Scientist: The target is a DUF1573 domain-containing protein from Bacteroidota, with this sequence: MKKLLFTLSLLGLLLSAGLSHGQNVVPVASASPAKAAVINFKATTHDFGKIKMGAPVTAEFTFTNTGNAPLSITSVAPSCGCTVSSYTQEPVLPGKKGFIKATYNAKNPGVFNKSIAVTANTTAQNMQLFIKGEVVN

The starting antibody Fv is: VH: EVQLVQSGAEVKKPGSSVKVSCKASGGSFSIRAYSWVRQAPGQGLEWMGVILPLIDIANYAQKFQGRVTITADESTSTAYMELSSLRSEDTAVYYCARRGYGKRALAYWGQGTLVTVSS VL: NFMLTQPHSVSESPGKTVTISCTRSSGNILNNTVQWYQQRPGSAPTTVIYEDTNRPSGVPDRFSGSIDSSSNSASLTISGLKTEDEADYYCQSNDNSPFNMVFGGGTKLTVL

Here is the predicted structure of the unmutated complex.
């Protein structure tokens, strides 16, 4: 049971929504489509195949901002053995492209599958990129 | 030519707040990241936080979380740093700086703003 | 969160070579580039090395940067020391965010 006659509105804390139920013509602002950046990778996995031990290899992951707001990468977290020191750090405007470059050091022989966790100001969940292959002697 | 011009020196009492301005010229304002770095007398450089005006994202060093607010005004090409609950230990030169050289280096620095906190 | 540790001071004679170290406490130093700044008294810092090894235009080639991944450290080397090189030097790197920065504690270089 309500003890108080407050109408709760999302903005009511900042603006007391007045005294009564919306009898006055308060313009209902037309909701514009929400602006959102959308990161769309051309591919999220790069397979180097067989590579020589001790010879580092680099993959480039290209993305497009298919949203309607500017996109920025806000975090890049590679797993052990993988490095990312080159990626688009300026905002990527709608329709424009960006990149992330990942390097594998190839110090250990055998099959590898390494991940890179990417965060951006988008509506999508955290993205993961993968590099894989096999280091041979 | 990129230039960053900061507001003048300030003297503040403990417990008050200070807001330092940084007006940028000579480049696109909103697509750049602007950092605030302070330096107490005889001490090293201390990163306080950053703003990216185009997407209105600000990040703060953990030490200043809850006391610092970094904002930007695109219409005047000006970044602001506000530090609240001032203490004598906050006496420092406060710099604004913008990235250049490979995007991770702070290539462009303001002249610095001395903030003195004393009773 | 991580720290960058530098020696508090170094000194060397004109014409000699000095190396200033910068050790990263956690995370692989190869994942984020290291910048080096020079600061003379009363002035704002200036960049002398960016992205581990690159010199901005106007920085003499006697300034060089390097990375030693085995010790998780970076180094600034200044050869052919001049009295004008006497300054404070700071290394800087990032966490996983390209915007979040950490400075080393700084090194005072004295040229005797």
């Amino acid at each position: 049971m309500k003890k108080l006659l407050f109408t709760l509105s999302l903005l009511g804390l900042l603006l007391s929504a007045g005294l009564s139920h919306g009898q006055n013509v308060v313009p209902v602002a037309s909701a514009s489509p929400a602006k959102a950046a959308v990161i769309n990778f051309k591919a999220t996995t790069h397979d180097f195949g067989k590579i020589k031990m001790g010879a580092p290899v680099t993959a480039e992951f290209t993305f497009t901002n298919t949203g309607n707001a500017p996109l920025s990468i806000t975090s890049v977290a590679p797993s052990c053995g993988c490095t990312v020191s080159s990626y688009t750090q300026e905002p990527v405007l709608p329709g424009k492209k960006g990149f992330i470059k990942a390097t594998y050091n190839a110090k250990n022989p055998g099959v590898f599958n390494k991940s890179i966790a990417v965060t951006a100001n988008t509506t999508a969940q955290n993205m993961q990129l993968f590099i894989k292959g096999e280091v041979v002697n | 030519e990129v230039q960053l011009v900061q507001s003048g020196a300030e003297v503040k009492k403990p417990g008050s707040s200070v807001k330092v301005s940084c007006k940028a010229s000579g480049g696109s304002f909103s697509i750049r990241a602007y950092s605030w770095v302070r330096q107490a007398p005889g001490q090293g450089l201390e990163w306080m936080g950053v703003i990216l005006p185009l997407i209105d994202i600000a990040n703060y060093a953990q030490k200043f979380q809850g006391r610092v607010t970094i904002t930007a005004d695109e219409s005047t090409s000006t970044a602001y740093m506000e530090l609240s609950s001032l203490r004598s230990e906050d006496t420092a030169v406060y710099y604004c700086a913008r990235r250049g050289y490979g995007k991770r280096a702070l290539a462009y620095w303001g002249q610095g703003t001395l903030v003195t906190v004393s009773s | 969160n991580f720290m960058l540790t530098q020696p508090h001071s170094v000194s060397e004679s004109p014409g000699k070579t000095v190396t200033i170290s910068c050790t990263r406490s956690s995370g692989n130093i190869l994942n984020n580039t290291v910048q080096w700044y020079q600061q003379r008294p009363g002035s704002a810092p200036t960049t002398v090395i960016y992205e581990d090894t690159n010199r901005p235009s106007g920085v003499p080639d006697r300034f060089s940067g390097s990375i030693d991944s085995s010790s998780n450290s970076a180094s600034l080397t200044i050869s052919g020391l001049k009295t004008e090189d006497e300054a404070d030097y700071y290394c800087q790197s990032n966490d996983n965010s390209p915007f979040n920065m950490v400075f080393g504690g700084g090194t005072k270089l004295t040229v005797l």

Colleague: The structures and binding effects here are model predictions, so experiments might show something different.

Scientist: With the antibody's heavy chain (HC) and light chain (LC) each numbered sequentially, what does LC N96D in CDR-L3 do?

Colleague: It is predicted to weaken binding, so the starting design remains the baseline. LC N96 lies against target V76 and A77, and its backbone hydrogen-bonds to that of V76. With aspartate, the model cannot place the antibody confidently. The two side chains are nearly the same shape, so the likely cost is a negative charge partly shielded from water by nonpolar residues.

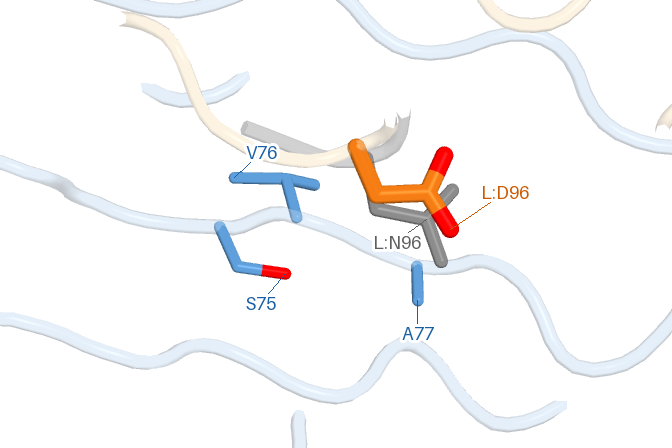
LC N96D is shown with the old side chain in gray, the new one in orange, and target S75, V76 and A77 in blue. Throughout, dashed lines are the polar contacts of just the one model drawn; the text counts only contacts that most of the models share.

Scientist: What about LC P98N, in the same loop?

Colleague: That mutant scores below the baseline. LC P98 rests on target T74, Y87 and Q89, while the asparagine version has no reliable pose. Proline offers a compact nonpolar ring and restricts the backbone, and a flexible, polar residue may give up both advantages.

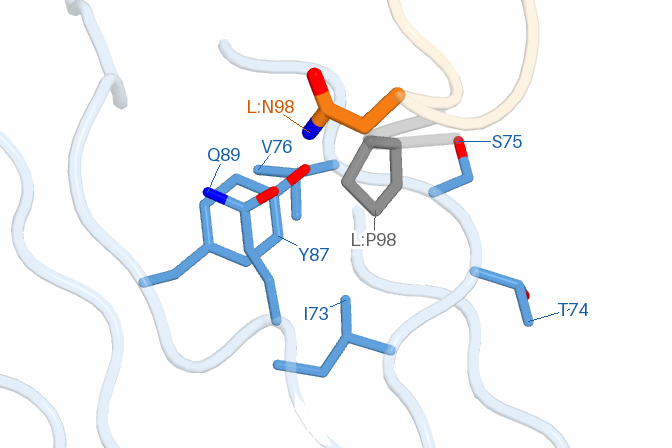
LC P98N is overlaid on the earlier design's pose, near target T74, Y87 and Q89.

Scientist: How does HC L54I, in CDR-H2, compare?

Colleague: It is predicted to bind much more tightly and becomes the baseline. Leucine and isoleucine both sit against target P70 and P91, so the contacts alone don't explain the gain. Isoleucine branches closer to the backbone, which might fit those proline rings better or steady the loop.

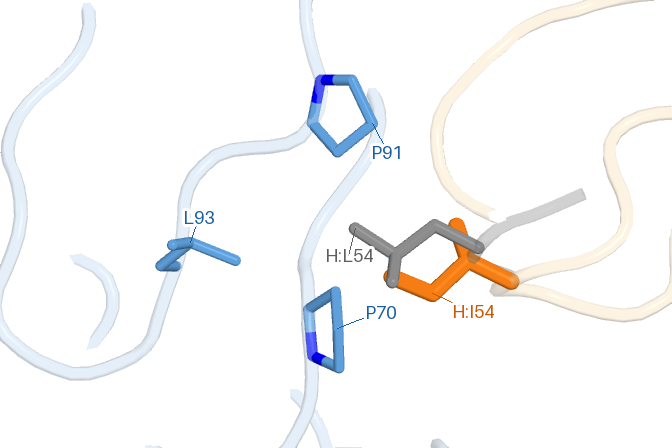
HC L54I appears with target P70, P91 and L93.

Scientist: With HC I54 in place, what happens with LC P98Y?

Colleague: By the model, this mutant is far less likely to bind. In the current baseline, LC P98 touches target T74 and Y87; with tyrosine, no dependable arrangement emerges. An aromatic ring could in principle stack on target Y87, but it may be too large here, and the loop loses proline's constraint.

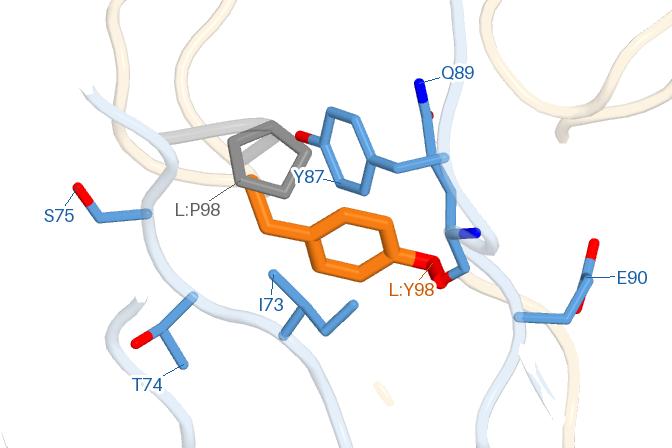
LC P98Y is shown among target residues including T74, Y87 and Q89.

Scientist: And its neighbor, LC S97T?

Colleague: The edit is predicted to weaken binding greatly. LC S97 hydrogen-bonds to the backbone of target T74, and the threonine mutant cannot be positioned with confidence. Threonine keeps the hydroxyl, so I suspect its extra methyl group crowds the site or turns that hydroxyl away from the target strand.

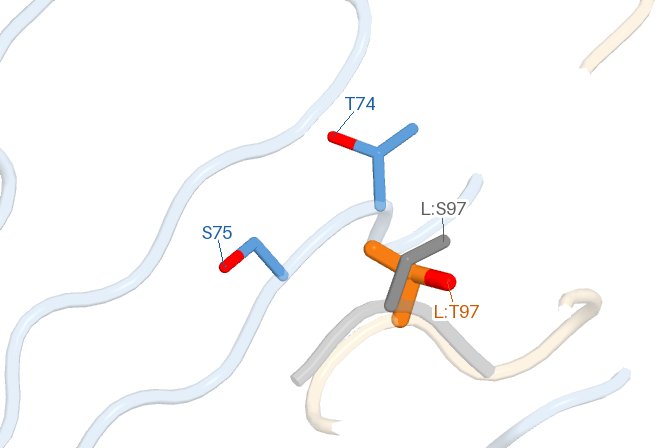
LC S97T is drawn beside target T74 and S75.

Scientist: What does the model make of LC P98L?

Colleague: It scores far below the baseline. Proline's packing against target T74 and Y87 gives way to an uncertain pose. Leucine is nonpolar too, so hydrophobicity alone seems insufficient. Taken with asparagine and tyrosine, it suggests that this position depends on proline's particular shape or its hold on the backbone.

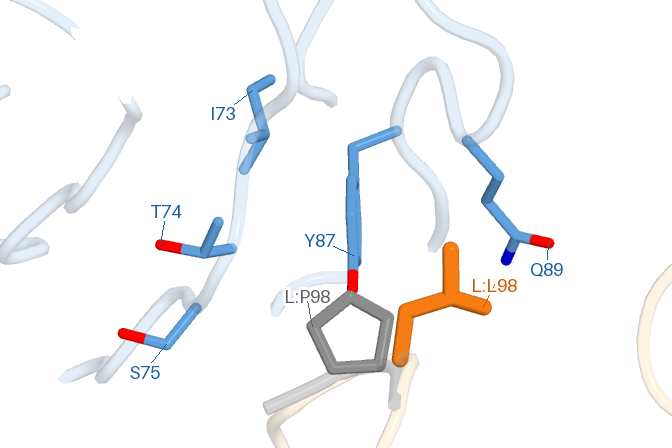
LC P98L appears with nearby target residues, including T74 and Y87.

Scientist: Back in CDR-H2, how does HC I55Q fare?

Colleague: That mutant is predicted to bind much more weakly. HC I55 packs against target N121 in the baseline, whereas glutamine leaves the complex without a convincing placement. Although N121 is polar, a polar partner need not suit it. Isoleucine probably supplies a firm surface, while glutamine is more flexible and costs more to pull out of water.

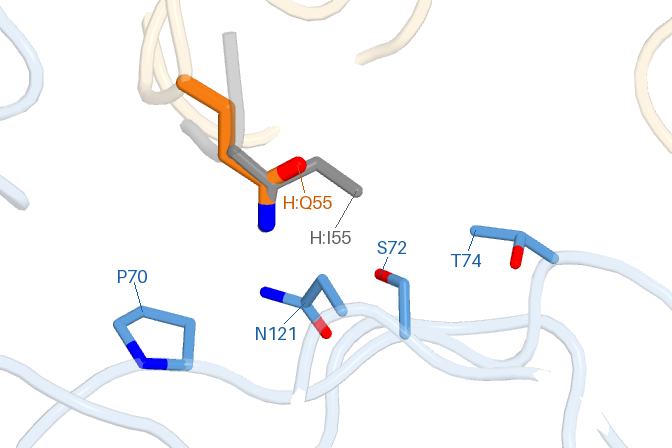
HC I55Q is superimposed on the earlier design's pose, with target P70, S72, T74 and N121.

Scientist: What is the effect of HC I31M, in CDR-H1?

Colleague: It is predicted to strengthen binding, and it joins HC I54 in the baseline. HC I31 only grazes target P91, but methionine packs against both P91 and L93. Its longer, unbranched side chain plausibly reaches across a nonpolar patch that isoleucine meets only at the edge.

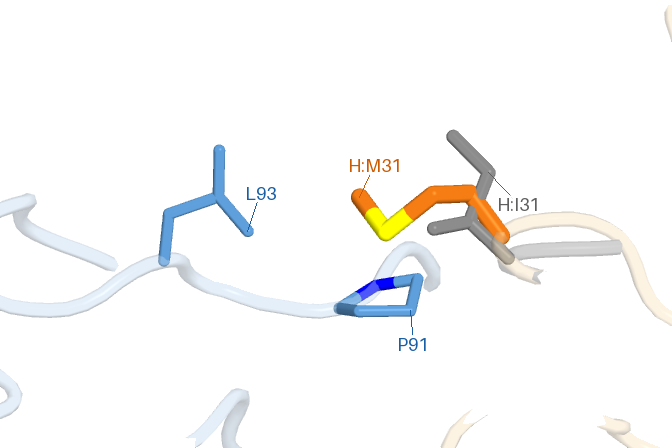
HC I31M is shown next to target P91 and L93.

Scientist: Over in CDR-L1, what about LC N28Y?

Colleague: This one scores below the baseline, so the asparagine stays. LC N28 makes only slight contact with target T83. Tyrosine packs against that threonine, but LC L30 loses its own contact with it. The ring may simply displace a neighbor that serves better, so a new contact has to be weighed against what disappears around it.

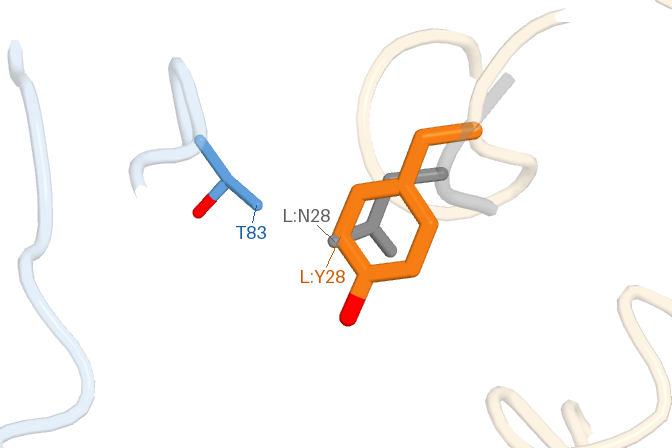
LC N28Y is drawn with target T83.

Scientist: And LC N31L, further along that loop?

Colleague: The model makes it far less likely to bind. LC N31 lies against target P78 and T83 and hydrogen-bonds to the backbone of V84. The leucine mutant yields no trustworthy pose. Leucine is similar in size but its side chain cannot form that bond, which could leave a target backbone group covered and without a partner.

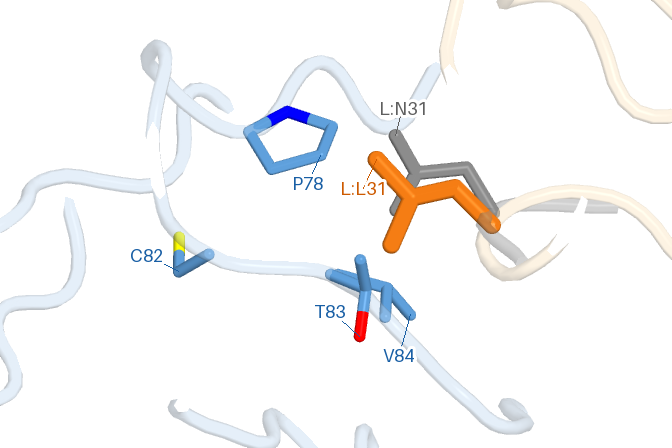
LC N31L is laid over the earlier design's pose, beside target P78, C82, T83 and V84.

Scientist: In CDR-H3, what does HC K103T do?

Colleague: It is predicted to strengthen binding greatly and is carried into the baseline. HC K103 packs against target Q89 and E90 and forms a salt bridge with E90, whereas threonine just brushes Q89. However, the pose shifts and the rest of the loop engages: HC Y101 packs against target E90, the HC G102 backbone hydrogen-bonds to E90, and HC R104 hydrogen-bonds to the backbone of target S85. My reading is that a shorter side chain lets the loop settle into contacts worth more than the lost salt bridge.

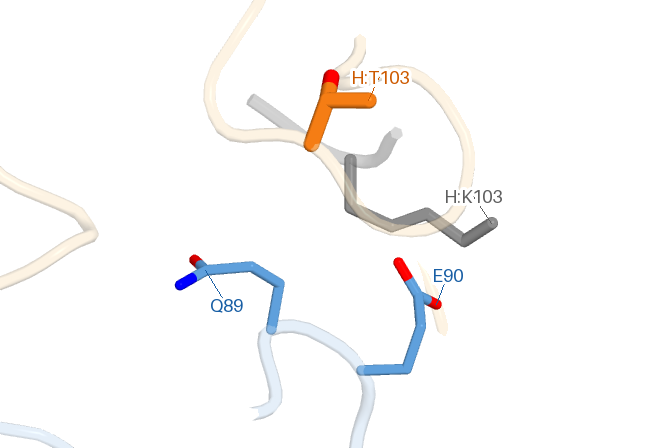
HC K103T appears alongside target Q89 and E90.

Scientist: From that baseline, how does HC R104Y compare?

Colleague: It scores far lower. HC R104 reaches the backbone of target S85 and lies against Q89. In a shifted pose, tyrosine still packs against Q89, hydrogen-bonds to it through its own backbone, and hydrogen-bonds to target Y87, but the S85 bond is gone. The new bonds apparently cannot replace arginine's reach or charge.

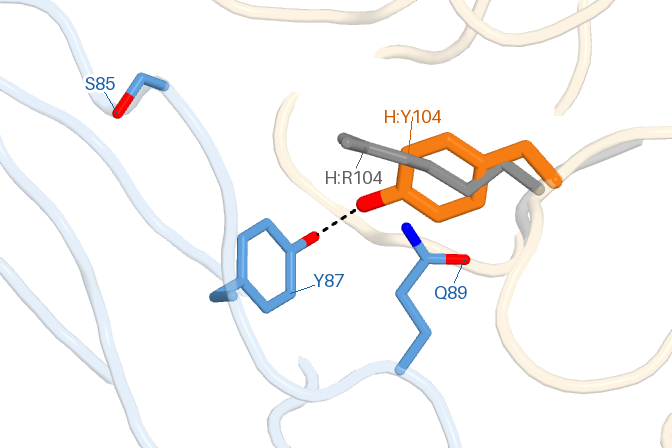
HC R104Y is shown with target S85, Y87 and Q89.

Scientist: What happens with HC T103S?

Colleague: Predicted binding is about the same, and the baseline keeps threonine. HC T103 lightly touches target Q89, while serine skims both Q89 and E90. Threonine's methyl group therefore seems dispensable, consistent with this position needing a small residue more than a direct contact.

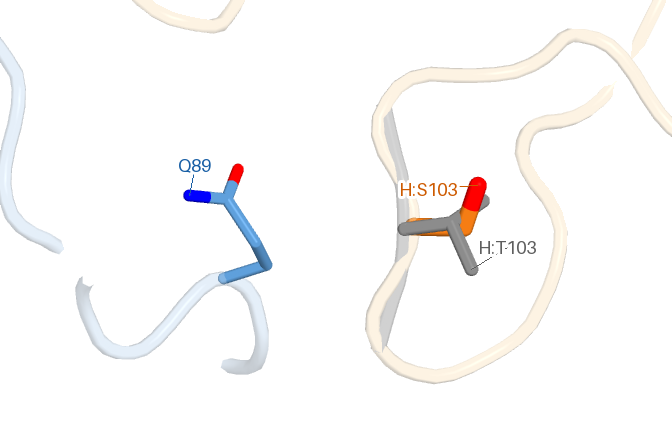
HC T103S is drawn near target Q89.

Scientist: And HC T103N?

Colleague: That mutant is predicted to bind more weakly. Like threonine, asparagine hardly meets the target, making only glancing contact with Q89 and E90. But the pose moves, and HC R104 gains a hydrogen bond to target Y87 while losing its S85 backbone bond and its packing against Q89. The somewhat larger side chain seems to act indirectly, by unsettling its neighbor.

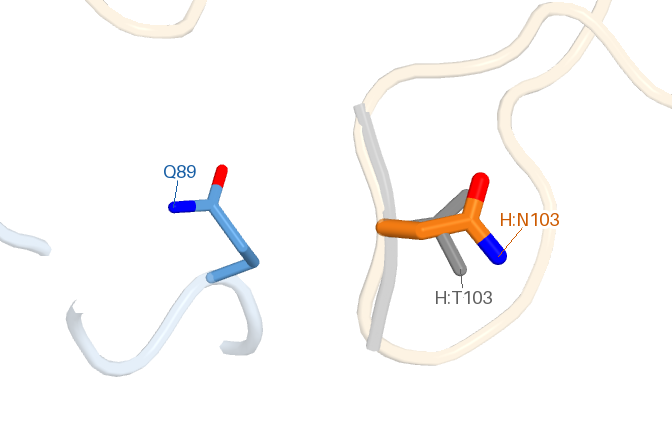
HC T103N appears beside target Q89.

Scientist: What about HC R104A?

Colleague: The edit is predicted to weaken binding sharply. Arginine's bond to the target S85 backbone disappears, its packing against Q89 dwindles to a faint touch, and the pose shifts. Since neither alanine nor tyrosine substitutes, the position probably needs a long, positively charged hydrogen-bond donor.

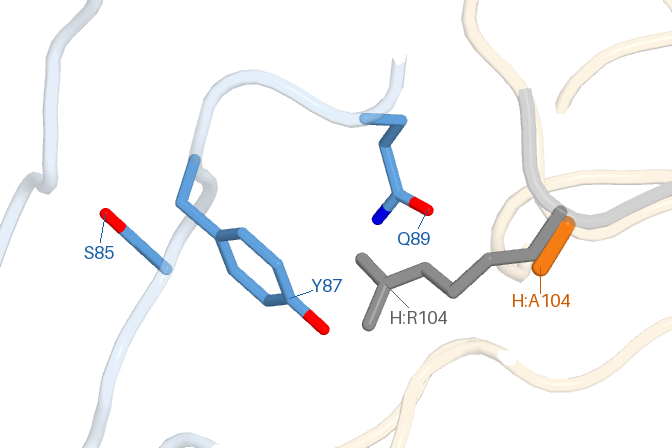
HC R104A is shown near target S85, Y87 and Q89.

Scientist: Which design ranks highest overall?

Colleague: The one combining HC I31M, HC L54I and HC K103T. It scores far above the start, and its interface is predicted with confidence. Its sequence is: VH: EVQLVQSGAEVKKPGSSVKVSCKASGGSFSMRAYSWVRQAPGQGLEWMGVILPIIDIANYAQKFQGRVTITADESTSTAYMELSSLRSEDTAVYYCARRGYGTRALAYWGQGTLVTVSS VL: NFMLTQPHSVSESPGKTVTISCTRSSGNILNNTVQWYQQRPGSAPTTVIYEDTNRPSGVPDRFSGSIDSSSNSASLTISGLKTEDEADYYCQSNDNSPFNMVFGGGTKLTVL

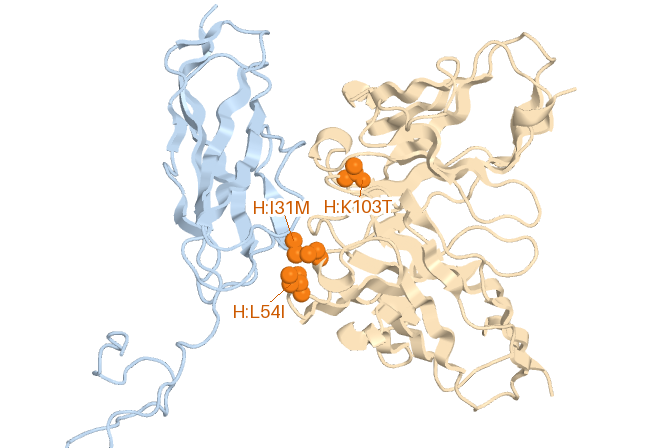
The whole final complex shows the target in pale blue and the antibody in pale orange, with the side chains changed by HC I31M, HC L54I and HC K103T as orange spheres.

Scientist: So what does this target want from a binder?

Colleague: The predictions favor well-fitted nonpolar side chains over its proline-bearing loops: HC M31 on target P91 and L93, HC I54 on P70 and P91, and HC I55 on P70 and N121.

Around target Q89 and E90, they favor polar and positively charged partners. HC R104 lies against Q89 and bonds to the target S85 backbone, apparently helped by a small threonine or serine at HC 103. HC R32 forms a salt bridge with E90, HC Y101 and G102 also meet E90, and HC R99 hydrogen-bonds to Q89, though no mutant tests those positions.

On the light chain, they favor compact, neutral residues that bond to the target's backbone: LC N31 to V84, LC N96 to V76 and LC S97 to T74. Beside them, LC P98 fits against target T74 and Y87, and LC L30 covers T83.

The predictions argue against negative charge at LC 96, extra bulk at LC 28 or 97, a nonpolar residue at LC 31, a flexible polar one at HC 55, larger side chains at HC 103, and replacing LC P98 or HC R104.